Engineer: The target is a bacterial PIN domain nuclease: MPVDVIIDTNIWIDFFGNESDPTLETILSEGRGYLTPIIVSELISGCRNVKDEEQIISLIRDLPVIDCPLDHWERVGYLRRLCQKKGINLTIPDAHIAQCTLDMDGLLLTRDQVFIKAARVIGLRLF
The starting nanobody, numbered sequentially along its chain, is: QVQLVESGGGLAQAGGSLRLSCAASGRTSLITSMAWFRQPPGKEREFVAAGGRGMRSTYYADSVKGRFTISRDNAKNTVYLQMNSLKPEDTAVYYCAASYFGPNSDEDNYGYWGQGTQVTVSS

In silico complex, binder last:
Amino acid sequence: MPVDVIIDTNIWIDFFGNESDPTLETILSEGRGYLTPIIVSELISGCRNVKDEEQIISLIRDLPVIDCPLDHWERVGYLRRLCQKKGINLTIPDAHIAQCTLDMDGLLLTRDQVFIKAARVIGLRLF
Amino acid sequence: QVQLVESGGGLAQAGGSLRLSCAASGRTSLITSMAWFRQPPGKEREFVAAGGRGMRSTYYADSVKGRFTISRDNAKNTVYLQMNSLKPEDTAVYYCAASYFGPNSDEDNYGYWGQGTQVTVSS
Repeated sequence: MPVDVIIDTNIWIDFFGNESDPTLETILSEGRGYLTPIIVSELISGCRNVKDEEQIISLIRDLPVIDCPLDHWERVGYLRRLCQKKGINLTIPDAHIAQCTLDMDGLLLTRDQVFIKAARVIGLRLF
Repeated sequence: QVQLVESGGGLAQAGGSLRLSCAASGRTSLITSMAWFRQPPGKEREFVAAGGRGMRSTYYADSVKGRFTISRDNAKNTVYLQMNSLKPEDTAVYYCAASYFGPNSDEDNYGYWGQGTQVTVSS
């Protein structure tokens, strides 16, 4: 069974900015890509025009978005606390993205170094 | 908020098999990963195996790789440790543990623990 992948916001932004991303294209062609609710919000807030918004709406329609009930947010808090004890400062959005990845036992595709630092500490798998 | 109960321990011959079970109850939606640790007689507790929610990420101590398998019954909140090709060195109290965090070998990441089940492997 292929492993599902959360794609971080900056990966999407670069992709819609016409940068080639063969890794992302492969993930999408295999039907493995997921959004999180915060990533949806970040993508929408970053739209500059109607064309950008149409792309984001199409993406939201086409990809699954992981559910985040209250116990997810409790675990986000615990995740942040563990990282803080190890000198790693995750924002709430970043801890949420990591927790979503953990909740689906999946992979996170990202360029953000904070996730690389946190991965071993929190048991996060990176693409 | 989470309770863990191990079962399936006992006496086995070298070369034999045992299957340990760990039933989780309470707020099991808080569990992101589960693991097995063991404490051999006179030694510190050591990591055995861990897995994520879907058991897509699994990790094993080198001493048990290829002989032990961690698995999960998705219909139940139960994790198993299948122990094959048992050796006298596998004699220990085996503990089930659960974490808010992803699977790894650091026992400090596991906030919930069972009471343990004794496994004894005779020569």

Analyst: All structures and binding effects here come from prediction, with none measured in a laboratory.

Engineer: What do Phe101Tyr and Asn104Thr, both in CDR3, do to affinity?

Analyst: They lower predicted affinity sharply, and the binder has no reliable placement. Its Phe101 originally sits against the target's Tyr78, Leu79 and Leu82, while its Asn104 only grazes the surface. An added hydroxyl may suit that hydrophobic patch poorly, but the two mutations aren't separated. The starting design remains the incumbent, our best so far.

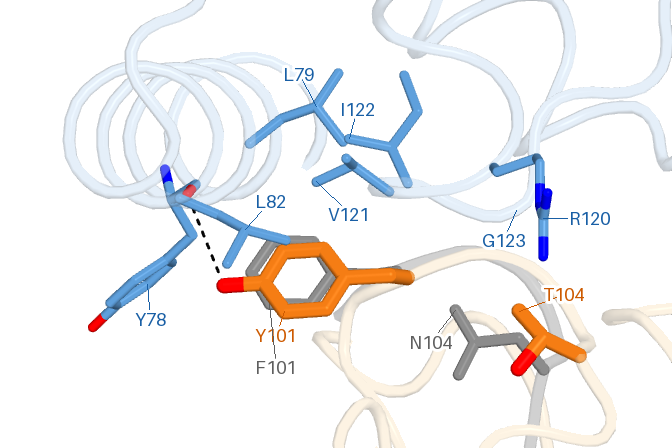
Phe101Tyr and Asn104Thr near the target's Tyr78, Leu79, Leu82 and Arg120 to Gly123, with old side chains gray, new ones orange and target residues blue. Dashes in these pictures mark polar contacts in a single prediction; the text follows the consensus of the predictions, so the two can differ.

Engineer: Is the binder worse than the incumbent after Gly54Asn in CDR2 plus Asn104Thr?

Analyst: No, it is predicted to bind better, and both are kept. Binder position 54 retains its backbone hydrogen bond to the target's Asp105, and Thr104 remains peripheral, so local contacts explain little. Elsewhere, the binder's Leu30 and Tyr100 gain contacts with the target's Arg75 and Gln99, respectively. With Thr104 tolerated here, Phe101Tyr looks the likelier cause of the previous loss.

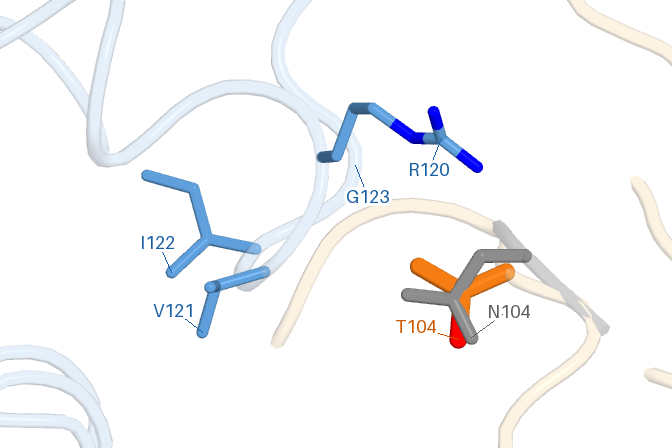
Asn104Thr beside the target's Arg120, Val121, Ile122 and Gly123.

Engineer: If Ser57His goes into CDR2, what happens to binding?

Analyst: Predicted binding decreases, so serine stays. Its hydroxyl hydrogen-bonds to the target's Asp105. Histidine touches more of the target, including Val3, but bonds to the backbone of Asp105 and Gly106 instead, and the binder's recent Leu30 and Tyr100 contacts vanish. The larger ring may shift the fit.

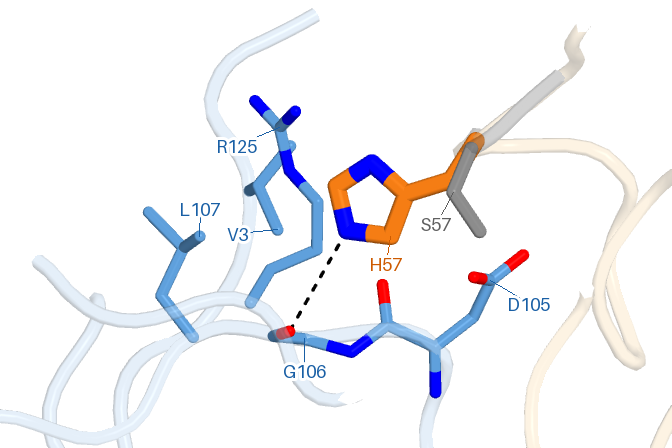
Ser57His among the target's Val3, Asp105, Gly106, Leu107 and Arg125.

Engineer: Suppose Ser29Arg were present in CDR1. Would this be a poorer binder?

Analyst: Yes, a much poorer one by prediction, and it is dropped. Serine hydrogen-bonds to the target's Asp71, whereas arginine rests against it without forming a salt bridge. The binder's Thr32 also loses hydrogen bonds to the target's Arg75 and Gln99. A long, positive side chain may be awkward so close to Arg75.

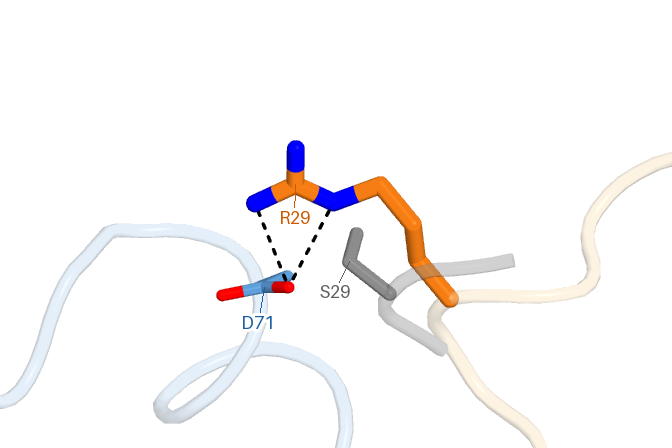
Ser29Arg beside the target's Asp71.

Engineer: Do Ser57Phe and the CDR3 mutation Asp106Asn help or hurt?

Analyst: They hurt predicted binding badly, and neither is kept. Phenylalanine spreads across the target's loops from Val3 to Arg125 but gives up serine's hydrogen bonds to Asp105. Binder position 106 loses its negative charge and its faint contact with the target's Lys86. Either could matter, though the first resembles the histidine result.

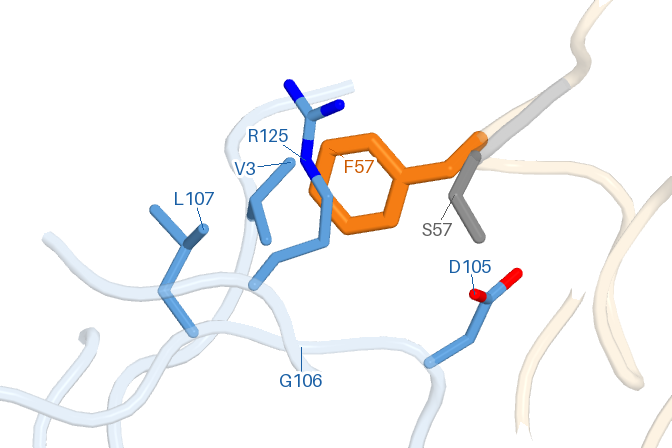
Ser57Phe among the target's Val3, Asp105, Gly106, Leu107 and Arg125.

Engineer: After Arg53Gln and Ser57Ile in CDR2, how well does it bind?

Analyst: Probably far less well, according to the prediction, so the incumbent stands. Glutamine removes a positive charge near the target's Arg75, which sounds helpful, but also gives up arginine's packing against the target's Asp103. Isoleucine keeps the backbone bond to the target's Asp105 yet has no hydroxyl to offer it. The blame can't be divided.

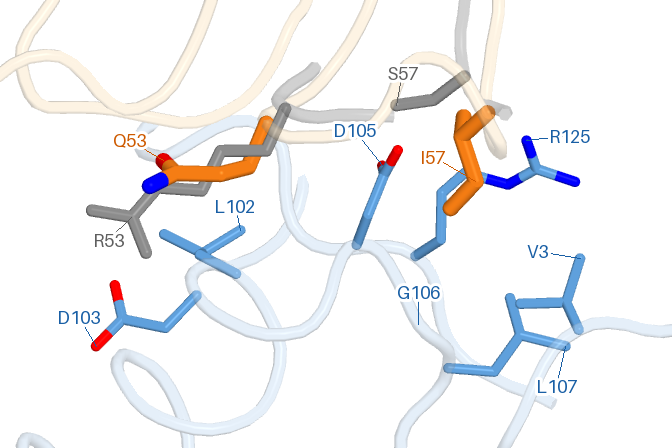
Arg53Gln and Ser57Ile near the target's Leu102, Asp103, Asp105 and Arg125.

Engineer: What do Asn54Tyr and Arg56Val in CDR2 do to affinity?

Analyst: They raise predicted affinity, giving a new incumbent. Tyrosine adds packing against the target's Met104 and Asp105. Valine still touches the target's Val3 and Asp105, though arginine's backbone bond to Arg125 goes. Both positions keep their backbone bonds to Asp105. The ring's extra buried surface is a plausible benefit, but neither mutation is seen alone.

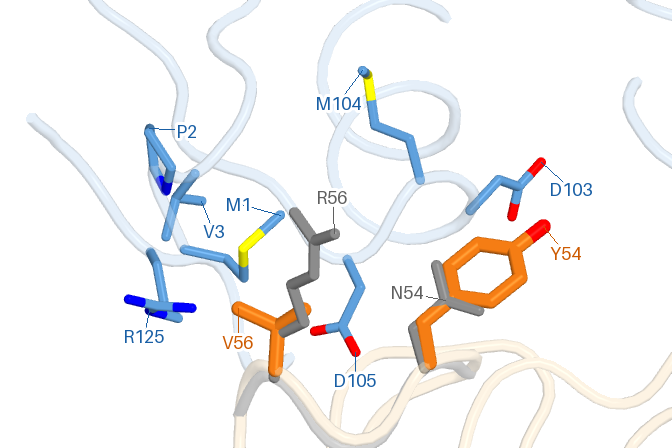
Asn54Tyr and Arg56Val near the target's Val3, Met104, Asp105 and Arg125.

Engineer: Is it a worse binder after Gly111Ala in CDR3?

Analyst: No, it is predicted to bind better, and alanine carries forward. Neither residue makes lasting contact with the target. Elsewhere, the binder's Ser57 regains packing with the target's Arg125 while Leu30 loses it with Arg75, so contacts give no clear explanation. Alanine may steady the loop by restricting its backbone.

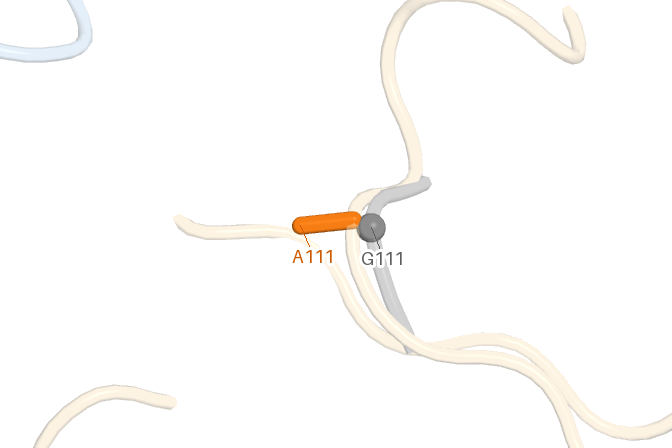
Gly111Ala, with no target residue close enough to be drawn.

Engineer: With Ser29Asn in CDR1 and Tyr100Lys in CDR3, what happens to binding?

Analyst: Predicted binding drops steeply, and both are discarded. Asparagine, like arginine earlier, touches the target's Asp71 without serine's hydrogen bond. Tyr100 lies against the target's Arg75 and Tyr78 and bonds through its backbone to Gln99, while lysine retains only the Tyr78 contact. Both sites lose something, so either may be responsible.

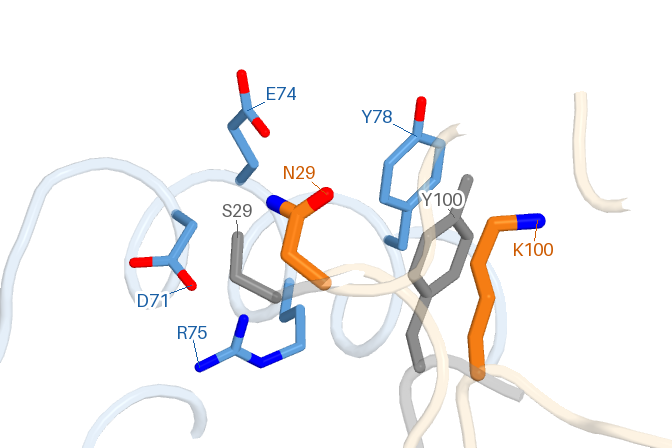
Ser29Asn and Tyr100Lys near the target's Asp71, Glu74, Arg75 and Tyr78.

Engineer: Suppose Val56Arg and the CDR3 mutation Asn109Tyr were present. Would binding be poorer?

Analyst: Yes, far poorer in the model, so neither is kept. The restored arginine adds a salt bridge to the target's Asp4. Tyrosine settles against the target's Leu82 and Lys86, abandoning asparagine's hydrogen bond to the Val121 backbone. That bond may help anchor CDR3, although this round can't single it out.

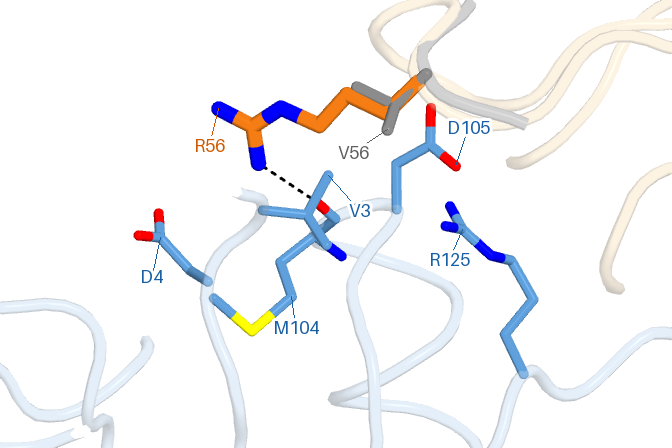
Val56Arg among the target's Val3, Asp4, Met104, Asp105 and Arg125.

Engineer: Does Tyr100Asp alone help or hurt?

Analyst: It hurts predicted binding severely, and tyrosine stays. Aspartate keeps the contact with the target's Arg75 and the backbone bond to Gln99, but forms no salt bridge and no longer reaches Tyr78. Lysine, in its paired round, touched Tyr78 but missed Arg75. I infer that a broad aromatic ring suits this position because it covers both.

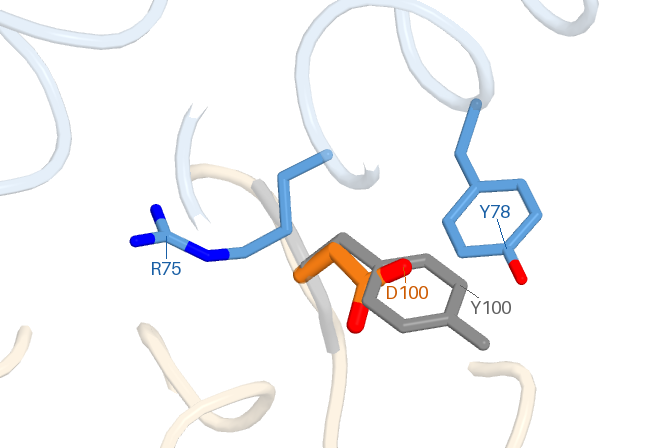
Tyr100Asp beside the target's Arg75 and Tyr78.

Engineer: After Leu30Ile in CDR1 and Gly52Leu in CDR2, how well does it bind?

Analyst: Much less well, the model suggests, with no dependable binding arrangement, so the incumbent holds. Beforehand, the binder's Leu30 rests against the target's Asp71 and Glu74, and its Gly52 just brushes Asp105. Isoleucine branches closer to the backbone, and leucine adds bulk where there was no side chain. Either might disturb a loop.

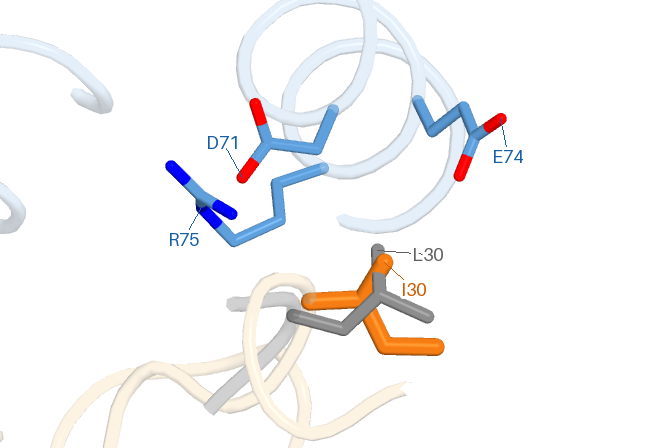
Leu30Ile near the target's Asp71, Glu74 and Arg75.

Engineer: What does Asp108Glu in CDR3 do to affinity?

Analyst: Nothing meaningful: predicted affinity holds steady, and the mutation isn't adopted. Aspartate has no persistent target contact, while the longer glutamate reaches the target's Lys86 to form a salt bridge. Such a pair may gain little over being surrounded by water.

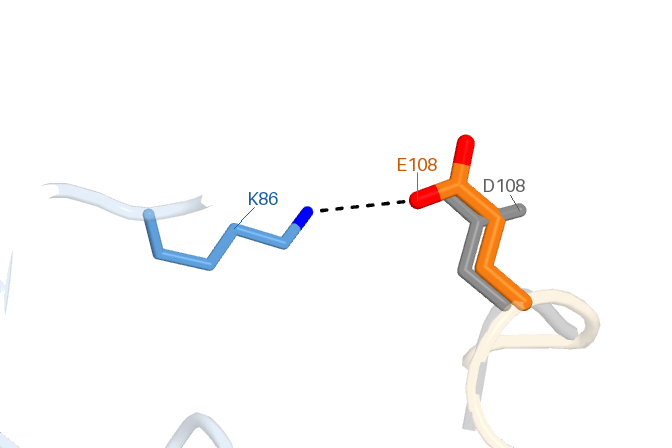
Asp108Glu beside the target's Lys86.

Engineer: Is the binder worse after Thr32Val in CDR1 and Val56Asn in CDR2?

Analyst: No, it is expected to bind better and becomes the incumbent. Valine swaps threonine's hydroxyl for a methyl, losing a hydrogen bond to the target's Arg75 but packing against Arg75 and Asp103 as well as Leu102. Asn56 keeps the contacts with the target's Val3 and Asp105, adding hydrogen bonds to Arg125 and the Asp105 backbone, though the binder's Ser57 loses its backbone bond to Asp105. Snugger packing, better polar pairing or both could explain the gain.

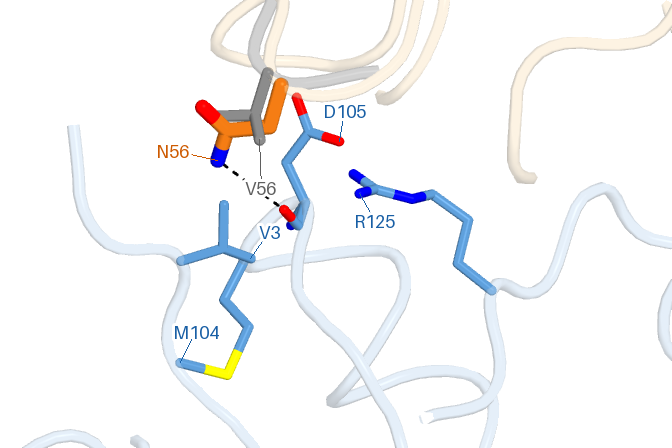
Val56Asn among the target's Val3, Met104, Asp105 and Arg125.

Engineer: If Ser29Pro goes into CDR1, what happens to binding?

Analyst: Predicted binding stays about level, so serine is retained. Proline trades the hydrogen bond to the target's Asp71 for packing and preserves the backbone bond to Arg75, while the binder's Arg27 loses its salt bridge to Asp71. Serine's hydrogen bond therefore seems dispensable. Set beside arginine and asparagine, this suggests compactness matters more.

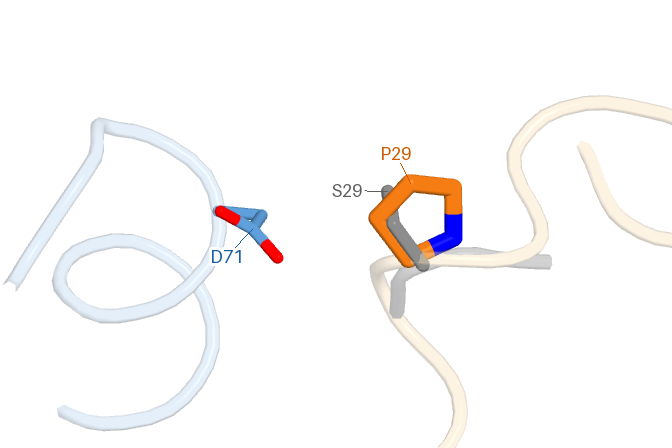
Ser29Pro beside the target's Asp71.

Engineer: Which design comes out best overall?

Analyst: The incumbent with Thr32Val, Gly54Tyr, Arg56Asn, Asn104Thr and Gly111Ala relative to the start. It is predicted to bind far better than the starting design, with a confidently modelled interface. Its sequence is: QVQLVESGGGLAQAGGSLRLSCAASGRTSLIVSMAWFRQPPGKEREFVAAGGRYMNSTYYADSVKGRFTISRDNAKNTVYLQMNSLKPEDTAVYYCAASYFGPTSDEDNYAYWGQGTQVTVSS

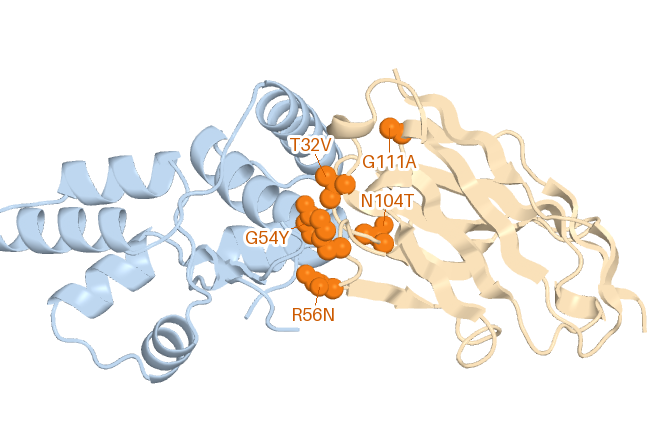
The final complex, with the target pale blue, the binder pale orange and side chains that differ from the start as orange spheres.

Engineer: What does this target want from a binder?

Analyst: In CDR3, the predictions favor aromatic Tyr100 and Phe101 over the target's helical patch of Arg75, Tyr78, Leu79 and Leu82. Beside them, the binder's Gly102 and Asn109 hydrogen-bond to the target backbone at Ile122 and Val121, and alanine is preferred to glycine at binder position 111.

In CDR2, they favor a run of backbone bonds to the target's Asp105, with small, polar Ser57 bonding to it too. The binder's Tyr54 covers the target's Met104, and Asn56 adds polar contacts, though both arrived in paired mutations.

In CDR1, they favor a compact residue at 29, with Arg27 pairing with the target's Asp71 and Glu74, and Leu30 and Val32 supplying packing.

The predictions argue against bulk at binder positions 29 and 57, against a charged replacement for Tyr100, and more tentatively against altering Phe101, Gly52 or Asn109. An extra salt bridge alone is no assurance of better predicted binding.